Scientist: Which surface of the target does this binder cover?

Colleague: Two helical stretches and the neighbouring loops of a gamma-glutamylcyclotransferase family protein from Pseudodesulfovibrio. The structures and binding effects described here are all computed predictions, not laboratory measurements.

Scientist: The target sequence is: MPKIVNALGGVMVGQAKQDADQRCKVFVYGTLKRGFANHYFLRNAHFFGMAKTVKMYGLYVDEFPSVYAWDAVSPIRGEVYDIDMLTLRCLDGVEGHPRFSRREEIEVLLDSGQLLWVWFYFYPQRGKRLISNGEFNLSTGLAQEMD

The starting minibinder, 94 residues long, is: NQLVEDSLNYMEELLRKAKGPPFSPRVVRLLLSLADFIRNNFPGVPAELFDRVRELANELTDPSYTKEERLEKIKELKEVVKKIREEVERIEAQ

Here is the predicted structure of the unmutated complex.
């Protein structure tokens, strides 16, 4: 078993290696999805599967897609990736956490039928336009990122 | 570090697409969150560069500024991000 080093005890190189070894699952539903502008942040992530949220939420779009937790409109459809902790911290930057978004663990259902807990980004306000079927796609996605 | 490079590229893209309308609070907060990630990974970059990003980004949501003043602040913000990139590259070359 490789030696595990305390990141707080002056072993910062060891902390970076331990962070790279730790894995988690993240659910992405917007511009991080395959085929969208920010997917390159996940180029080295392992695609785990297509999924939908167990609970219903409200998917909105204006400048970018965002999910509002308190509108029970539909399951949200998206993609699950297996990532390291450095990637998760980077995605926090991309999604505006914690300054604007809140990252929480939620339960999703993979297309395979497996239930699992994944990281997910919620936003504190509704966007301008509701996507009532819960799926951000190319017809809904490209026009509004920077207005 | 590839993720830091990606984050710098995204900040530059967000600033390039800003054409002079009022800069939305969401984009401001996104810029600050990306800057936080870079700062955390490169503590050797002068802190005043990140402080200037914060200052300029927050001013872009202030309705007391004219459109021309906001465009100048966007221009300065692009220059600060370029300096941050240069410092990151300098540190990586060491």
């Amino acid at each position: 078993m490789p030696k595990i080093v305390n990141a707080l005890g002056g072993v910062m190189v060891g902390q970076a290696k331990q962070d790279a070894d730790q894995r988690c699952k993240v659910f992405v539903y917007g511009t991080l999805k395959r085929g969208f502008a920010n997917h390159y942040f996940l180029r080295n992530a392992h695609f785990f599967g297509m999924a939908k949220t167990v609970k219903m939420y409200g998917l909105y779009v204006d400048e970018f897609p965002s999910v509002y937790a308190w509108d029970a409109v539909s399951p949200i459809r998206g993609e699950v990736y297996d990532i390291d902790m450095l990637t998760l911290r980077c995605l926090d930057g991309v999604e505006g956490h914690p300054r604007f978004s809140r990252r929480e663990e939620i339960e999703v259902l993979l297309d395979s039928g497996q239930l699992l807990w994944v990281w997910f980004y919620f936003y504190p306000q509704r966007g301008k336009r509701l996507i009532s079927n819960g799926e951000f796609n190319l017809s809904t996605g490209l026009a509004q990122e920077m207005d | 570090n590839q993720l830091v490079e990606d984050s710098l590229n995204y900040m530059e893209e967000l600033l390039r697409k800003a054409k002079g309308p009022p800069f939305s609070p969401r984009v401001v907060r996104l810029l600050l969150s990306l800057a936080d990630f870079i700062r955390n990974n490169f503590p050797g970059v002068p802190a005043e560069l990140f402080d200037r990003v914060r200052e300029l980004a927050n001013e872009l949501t202030d309705p007391s500024y004219t459109k021309e003043e906001r465009l100048e602040k966007i221009k300065e913000l692009k220059e600060v991000v370029k300096k941050i990139r240069e410092e990151v590259e300098r540190i990586e070359a060491q």

The first step changes binder serine 33 to phenylalanine and arginine 54 to lysine. What do the original residues touch, and what follows?

Colleague: Ser33, in helix 2, rests against target Gly93 and Gly96, while Arg54, in helix 3, has no lasting contact. The pair is predicted to be strongly deleterious, and the binder can no longer be placed reliably. A ring may not fit so near the target's backbone, though neither mutation is tested alone.

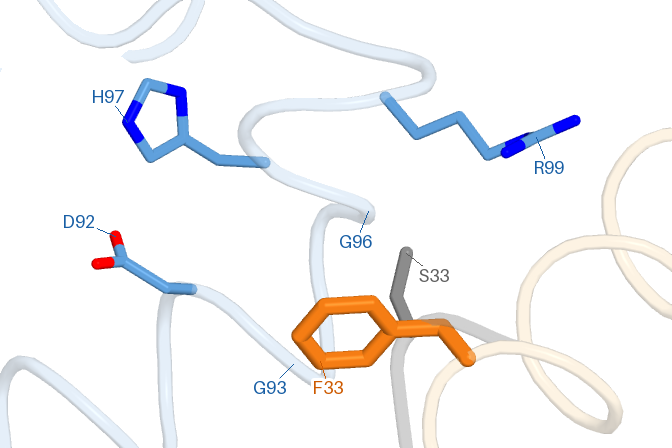
Serine 33 to phenylalanine, with the old side chain gray, the new one orange and target residues, including Gly93 and Gly96, blue. Here and below, any dashes link polar atoms that lie close in one sampled model; some don't hold up in repeat predictions, and the text doesn't count them.

Scientist: What about leucine 3 to tyrosine with lysine 83 to glutamate?

Colleague: Leu3, in helix 1, touches target Leu86, Thr87 and Cys90; Lys83, in helix 4, has no steady partner on the target. The predicted effect is strongly deleterious. Tyr3 keeps those neighbours and hydrogen bonds to Thr87, but binder Leu34 and Phe37 lose target Gly93 and Leu86, respectively. Disturbed packing along helix 2 may be the cost, and either mutation could be responsible.

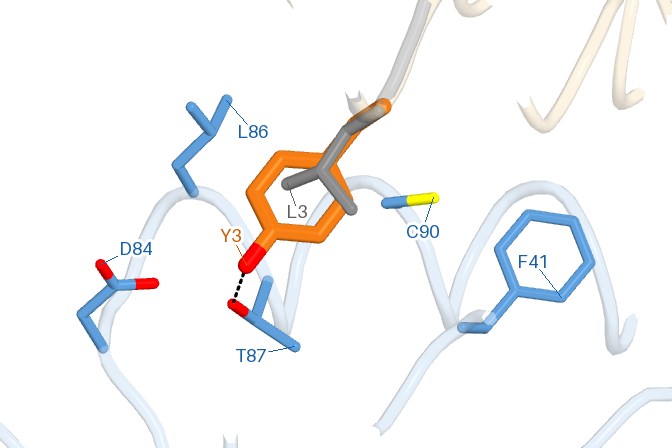
Leucine 3 to tyrosine, beside target Leu86, Thr87 and Cys90.

Scientist: And leucine 30 to isoleucine?

Colleague: Leu30, in helix 2, lies against target Val94. This mutation is predicted to be beneficial, and the variant becomes the working design, the baseline for further comparison. Ile30 meets target Phe64, while binder Arg26 trades a salt bridge with target Asp62 for hydrogen bonds to Tyr123 and the Pro65 backbone. Branching closer to the backbone probably seats the helix better against this aromatic patch.

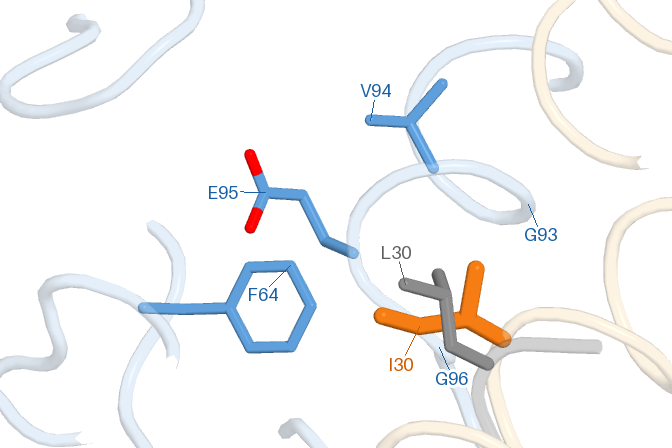
Leucine 30 to isoleucine, with target Phe64 and Val94.

Scientist: How do asparagine 40 to glutamate and asparagine 41 to leucine fare together?

Colleague: Both sit in helix 2, where Asn40 has no stable contact and Asn41 only grazes target Leu86. The step is predicted to be beneficial, so both mutations are carried forward. Leu41 settles against target Met1 and Leu86, and Glu40 brushes Met1 and Arg89. Better cover of a hydrophobic patch is a plausible reason, but the two contributions cannot be separated here.

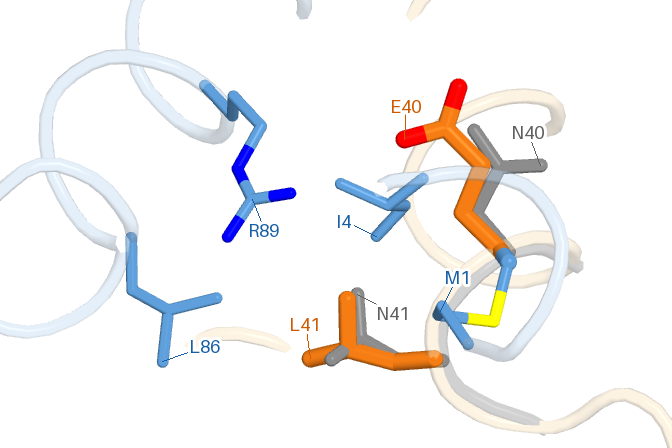
Asparagine 40 to glutamate and asparagine 41 to leucine, near target Met1, Leu86 and Arg89.

Scientist: What happens with aspartate 6 to valine?

Colleague: Asp6, in helix 1, leans on target Tyr40 and Phe41 and forms a salt bridge with Arg43. Valine is predicted to be strongly deleterious. It keeps the aromatic contacts but loses the bridge, and binder Gln2 moves from target Arg43 to Asn44. The lost charge may not be the explanation, since valine's branched shape could also suit this helical site poorly.

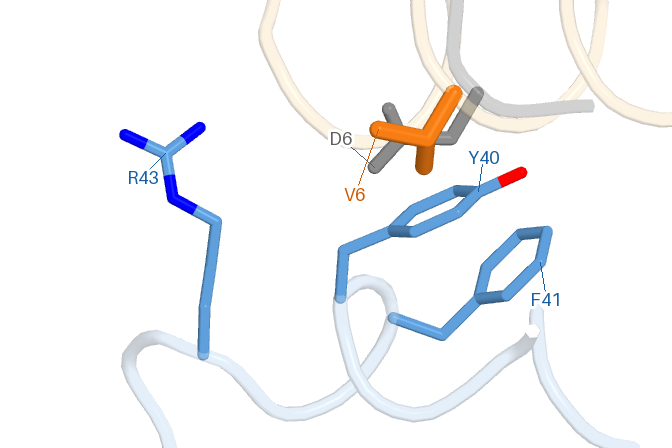
Aspartate 6 to valine, facing target Tyr40, Phe41 and Arg43.

Scientist: And leucine 34 to lysine with leucine 41 to phenylalanine?

Colleague: Leu34, in helix 2, covers target Gly93 and Val94, and Leu41 touches target Met1 and Leu86. The prediction is strongly deleterious, with no dependable placement of the binder. Burying a lysine's charge on a nonpolar surface is a likely cause, although the larger ring at 41 could contribute.

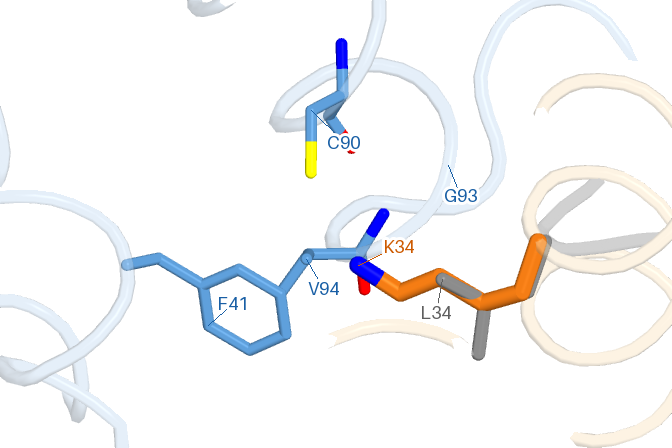
Leucine 34 to lysine, overlaid on the working design's pose, near target Gly93 and Val94.

Scientist: The next step pairs arginine 29 to glycine with arginine 54 to glutamate. What does that do?

Colleague: Arg29, in helix 2, lies against target Arg99 and Phe100, and Arg54 holds another positive charge near Arg99. Together the mutations are predicted to be beneficial, and both join the working design. Glu54 forms a salt bridge with Arg99, while Gly29 makes little contact. Binder Pro25, Arg26 and Ile30 gain contacts with target Phe100, Glu95 and Val94, respectively. Less repulsion around Arg99 seems likely, and either mutation could provide it.

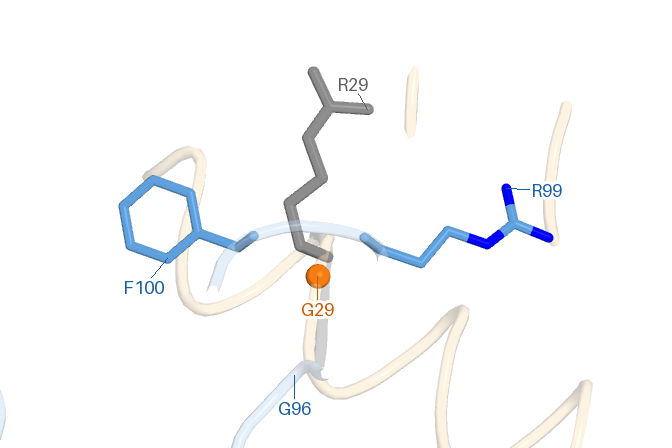
Arginine 29 to glycine, beside target Gly96, Arg99 and Phe100.

Scientist: What of isoleucine 30 to lysine with serine 33 to tyrosine?

Colleague: Ile30 contacts target Phe64 and Val94. Ser33 sits on target Gly93 and Gly96 and now hydrogen bonds to the His97 backbone. This combination is predicted to be strongly deleterious. Lys30 reaches target Asp147 and Tyr33 bonds to the Arg89 backbone, but the binder shifts, losing hydrogen bonds to target Asn38, Glu63 and Pro65. The new contacts apparently come at the expense of the overall fit.

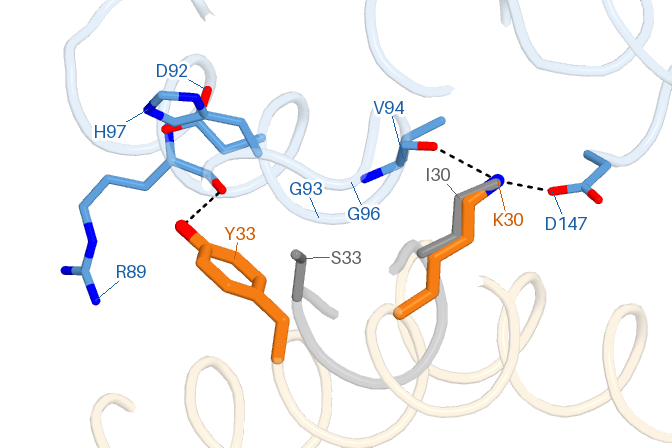
Isoleucine 30 to lysine and serine 33 to tyrosine, with target Arg89, Gly93, Val94 and Asp147.

Scientist: How does aspartate 6 to tyrosine compare?

Colleague: Asp6 still touches target Tyr40 and Phe41 and pairs with Arg43. Tyrosine is predicted to be neutral and is not adopted. It keeps both aromatic neighbours and hydrogen bonds to Arg43, which suggests that a negative charge is optional here.

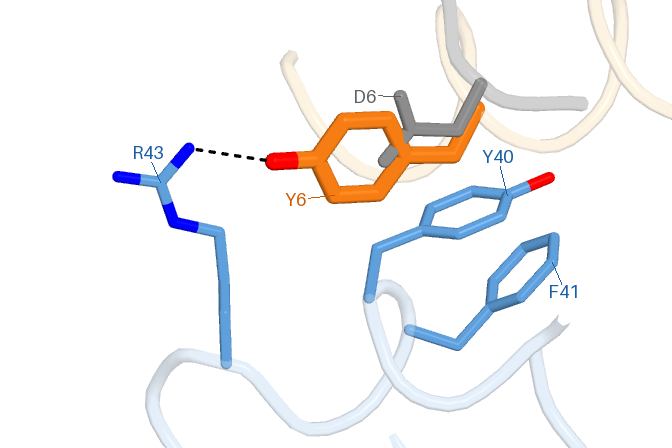
Aspartate 6 to tyrosine, against target Tyr40, Phe41 and Arg43.

Scientist: And leucine 3 to alanine with arginine 26 to alanine?

Colleague: Leu3 touches target Leu86 and Cys90. Arg26, in helix 2, lies among target Phe64, Phe100 and Tyr123, with polar links to Pro65, Glu95 and Tyr123. The predicted result is neutral, leaving the working design unchanged. Ala3 retains Cys90, Ala26 retains both phenylalanines, and binder Ser33 gains a hydrogen bond to the target's Gly96 backbone. Arginine's polar links may add little once the cost of shedding water is paid.

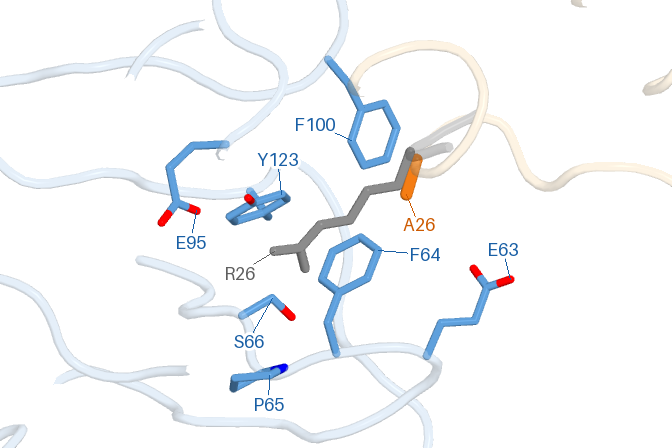
Arginine 26 to alanine, among target Phe64, Glu95, Phe100 and Tyr123.

Scientist: What does glycine 29 to tyrosine do?

Colleague: Gly29 only skims target Gly96, Arg99 and Phe100. The mutation is predicted to be neutral, so glycine stays. The ring rests on Arg99 and Phe100, but binder Pro25 loses Phe100, and binder Tyr10 and Ile30 lose target Val94. The gains and losses may cancel.

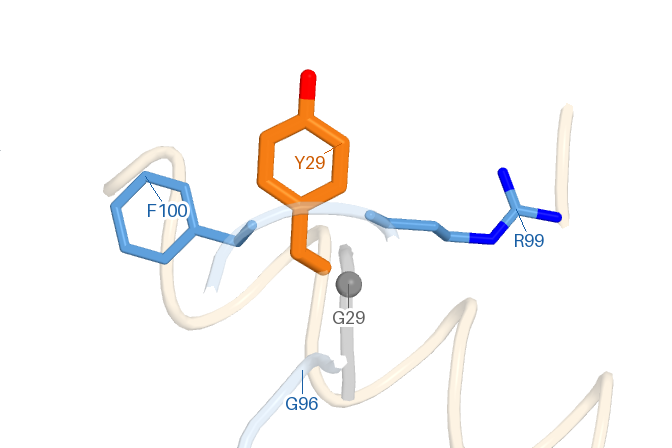
Glycine 29 to tyrosine, next to target Arg99 and Phe100.

Scientist: What about serine 33 to tyrosine with phenylalanine 37 to methionine?

Colleague: Ser33 contacts target Gly93, Gly96 and His97, and Phe37, a helical turn along, covers target Leu86, Arg89 and Cys90. A strongly deleterious effect is predicted. Tyr33 lies toward target Arg89 and Asp92, Met37 lacks the Leu86 contact, and hydrogen bonds to target Asn38 and Pro65 disappear. Every variant with a ring at 33 fares badly, suggesting crowding, though each carries a second mutation.

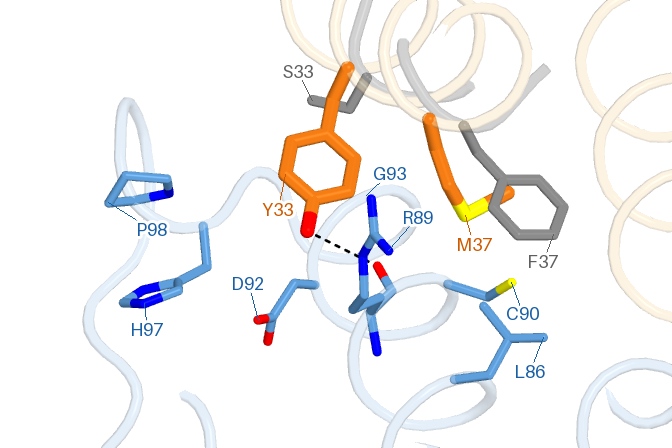
Serine 33 to tyrosine and phenylalanine 37 to methionine, with target Leu86, Arg89, Asp92 and Gly93.

Scientist: And leucine 3 to phenylalanine?

Colleague: Leu3 sits against target Leu86 and Cys90. Phenylalanine is predicted to be neutral and is not kept. It holds both contacts and adds target Thr87. A ring seems to fit, so the earlier result with tyrosine may reflect its hydroxyl, the accompanying Glu83 or the different design it was made in.

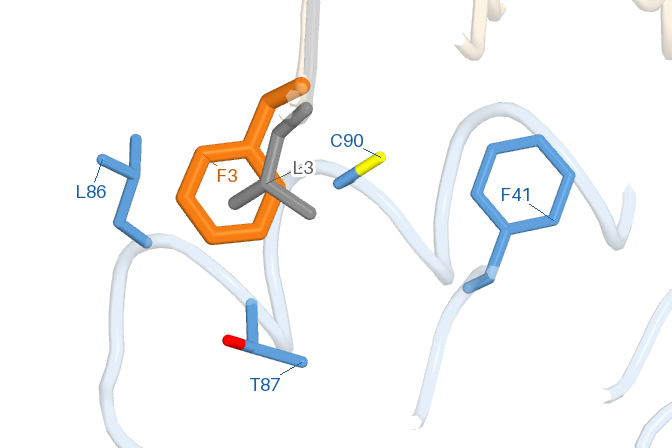
Leucine 3 to phenylalanine, beside target Leu86, Thr87 and Cys90.

Scientist: How about aspartate 6 to proline with arginine 26 to glutamine?

Colleague: Besides their aromatic contacts, Asp6 pairs with target Arg43 and Arg26 with target Glu95. This step comes out neutral in the prediction, and neither mutation is retained. Both salt bridges go, the aromatic contacts survive, and binder Gln2 gains hydrogen bonds to target Arg43 and Asn44. Proline may be tolerated because it is near the start of the helix. With the Arg43 bridge dispensable, the contacts do not explain valine's penalty.

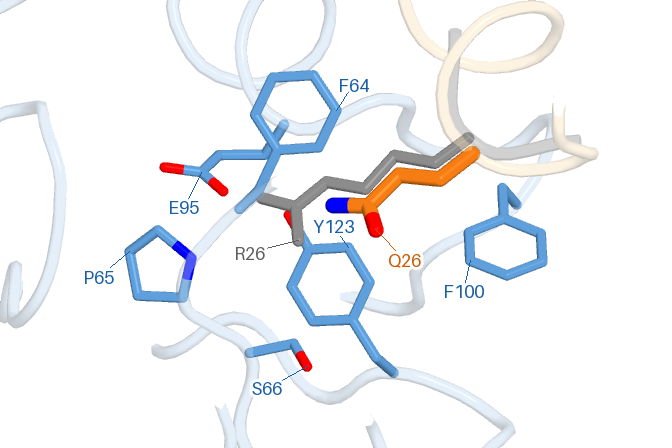
Arginine 26 to glutamine, among target Phe64, Glu95, Phe100 and Tyr123.

Scientist: What follows from serine 33 to aspartate?

Colleague: Ser33 nestles against target Gly93 and Gly96 and bonds to the His97 backbone. Aspartate is predicted to be neutral, so serine remains. Asp33 preserves those contacts and forms a salt bridge with target Arg99, while binder Glu54 loses its own. One acidic partner probably just replaces another.

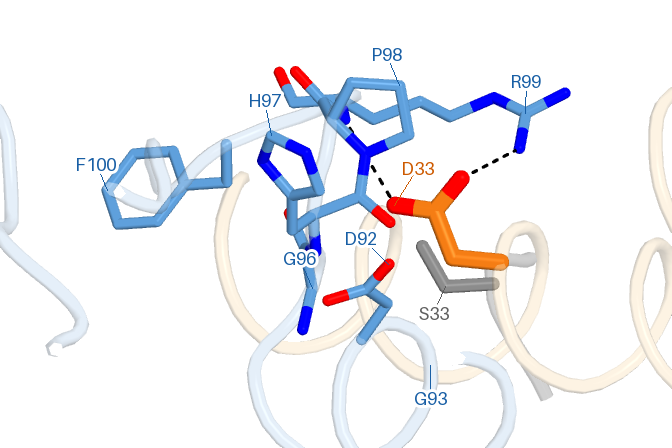
Serine 33 to aspartate, with target Gly93, Gly96, His97 and Arg99.

Scientist: And glutamate 40 to leucine?

Colleague: In the working design, Glu40 forms a salt bridge with target Arg89. The predicted effect is neutral, and glutamate stays. Leu40 touches target Met12 instead, so either the bridge matters little or the new contact compensates.

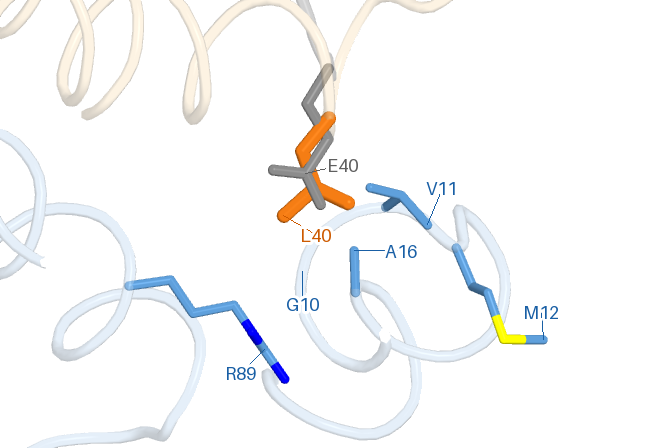
Glutamate 40 to leucine, near target Met12 and Arg89.

Scientist: What about arginine 26 to glutamine with glycine 29 to alanine?

Colleague: Arg26 has its polar links and its contacts with target Phe64, Phe100 and Tyr123, while Gly29 hardly reaches the target. The pair is predicted to be neutral and is not carried forward. Gln26 keeps the aromatic contacts, and Ala29 meets target Arg99 and Phe100. That added packing may offset lost polar links, including those from binder Ser33 to target His97 and from binder Glu54 to Arg99.

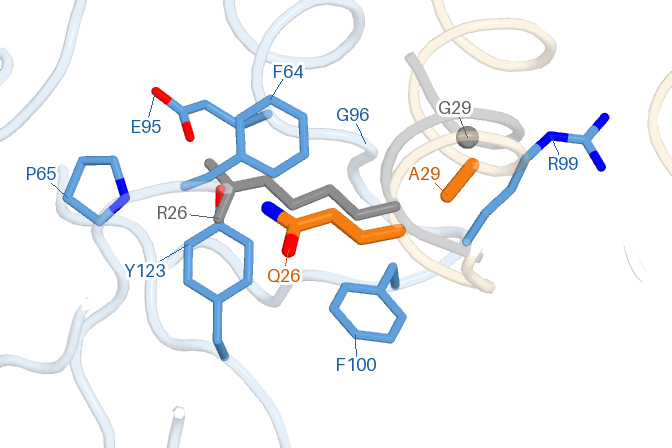
Arginine 26 to glutamine and glycine 29 to alanine, with target Phe64, Arg99, Phe100 and Tyr123.

Scientist: Which design comes out best overall?

Colleague: The one carrying arginine 29 to glycine, leucine 30 to isoleucine, asparagine 40 to glutamate, asparagine 41 to leucine and arginine 54 to glutamate. Together they are predicted to be strongly beneficial relative to the start, with a confidently modelled interface.

Its sequence is: NQLVEDSLNYMEELLRKAKGPPFSPRVVGILLSLADFIRELFPGVPAELFDRVEELANELTDPSYTKEERLEKIKELKEVVKKIREEVERIEAQ

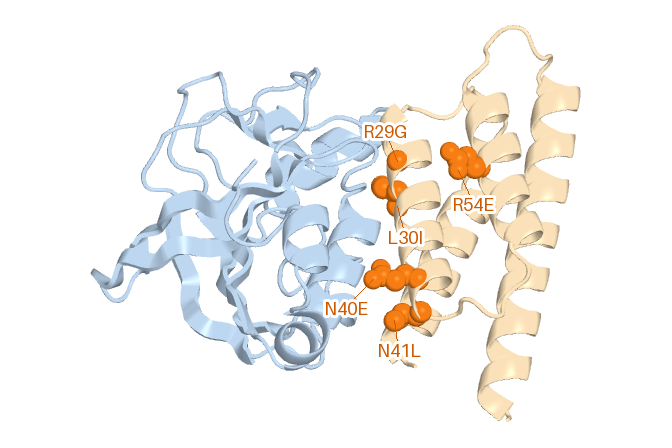
The final complex, with the target pale blue, the binder pale orange and side chains that differ from the start as orange spheres.

Scientist: So what does this target want from a binder?

Colleague: The predictions favor a hydrophobic face on helix 2, with binder Ile30, Leu34, Phe37 and Leu41 running from target Phe64 and Val94 to Leu86. They favor a small residue at 33, serine or aspartate, against the target's glycines. Near target Arg99, they prefer an uncharged residue at 29 with glutamate at 54 over two arginines.

Helix 1 adds support through binder Leu3, Asp6 and Tyr10. Positions 3, 6, 26 and 40 accept quite different side chains, and individual salt bridges appear replaceable. The predictions argue against valine at 6 and, on evidence from paired mutations only, against rings at 33, lysine at 30 or 34, and tyrosine at 3 combined with glutamate at 83.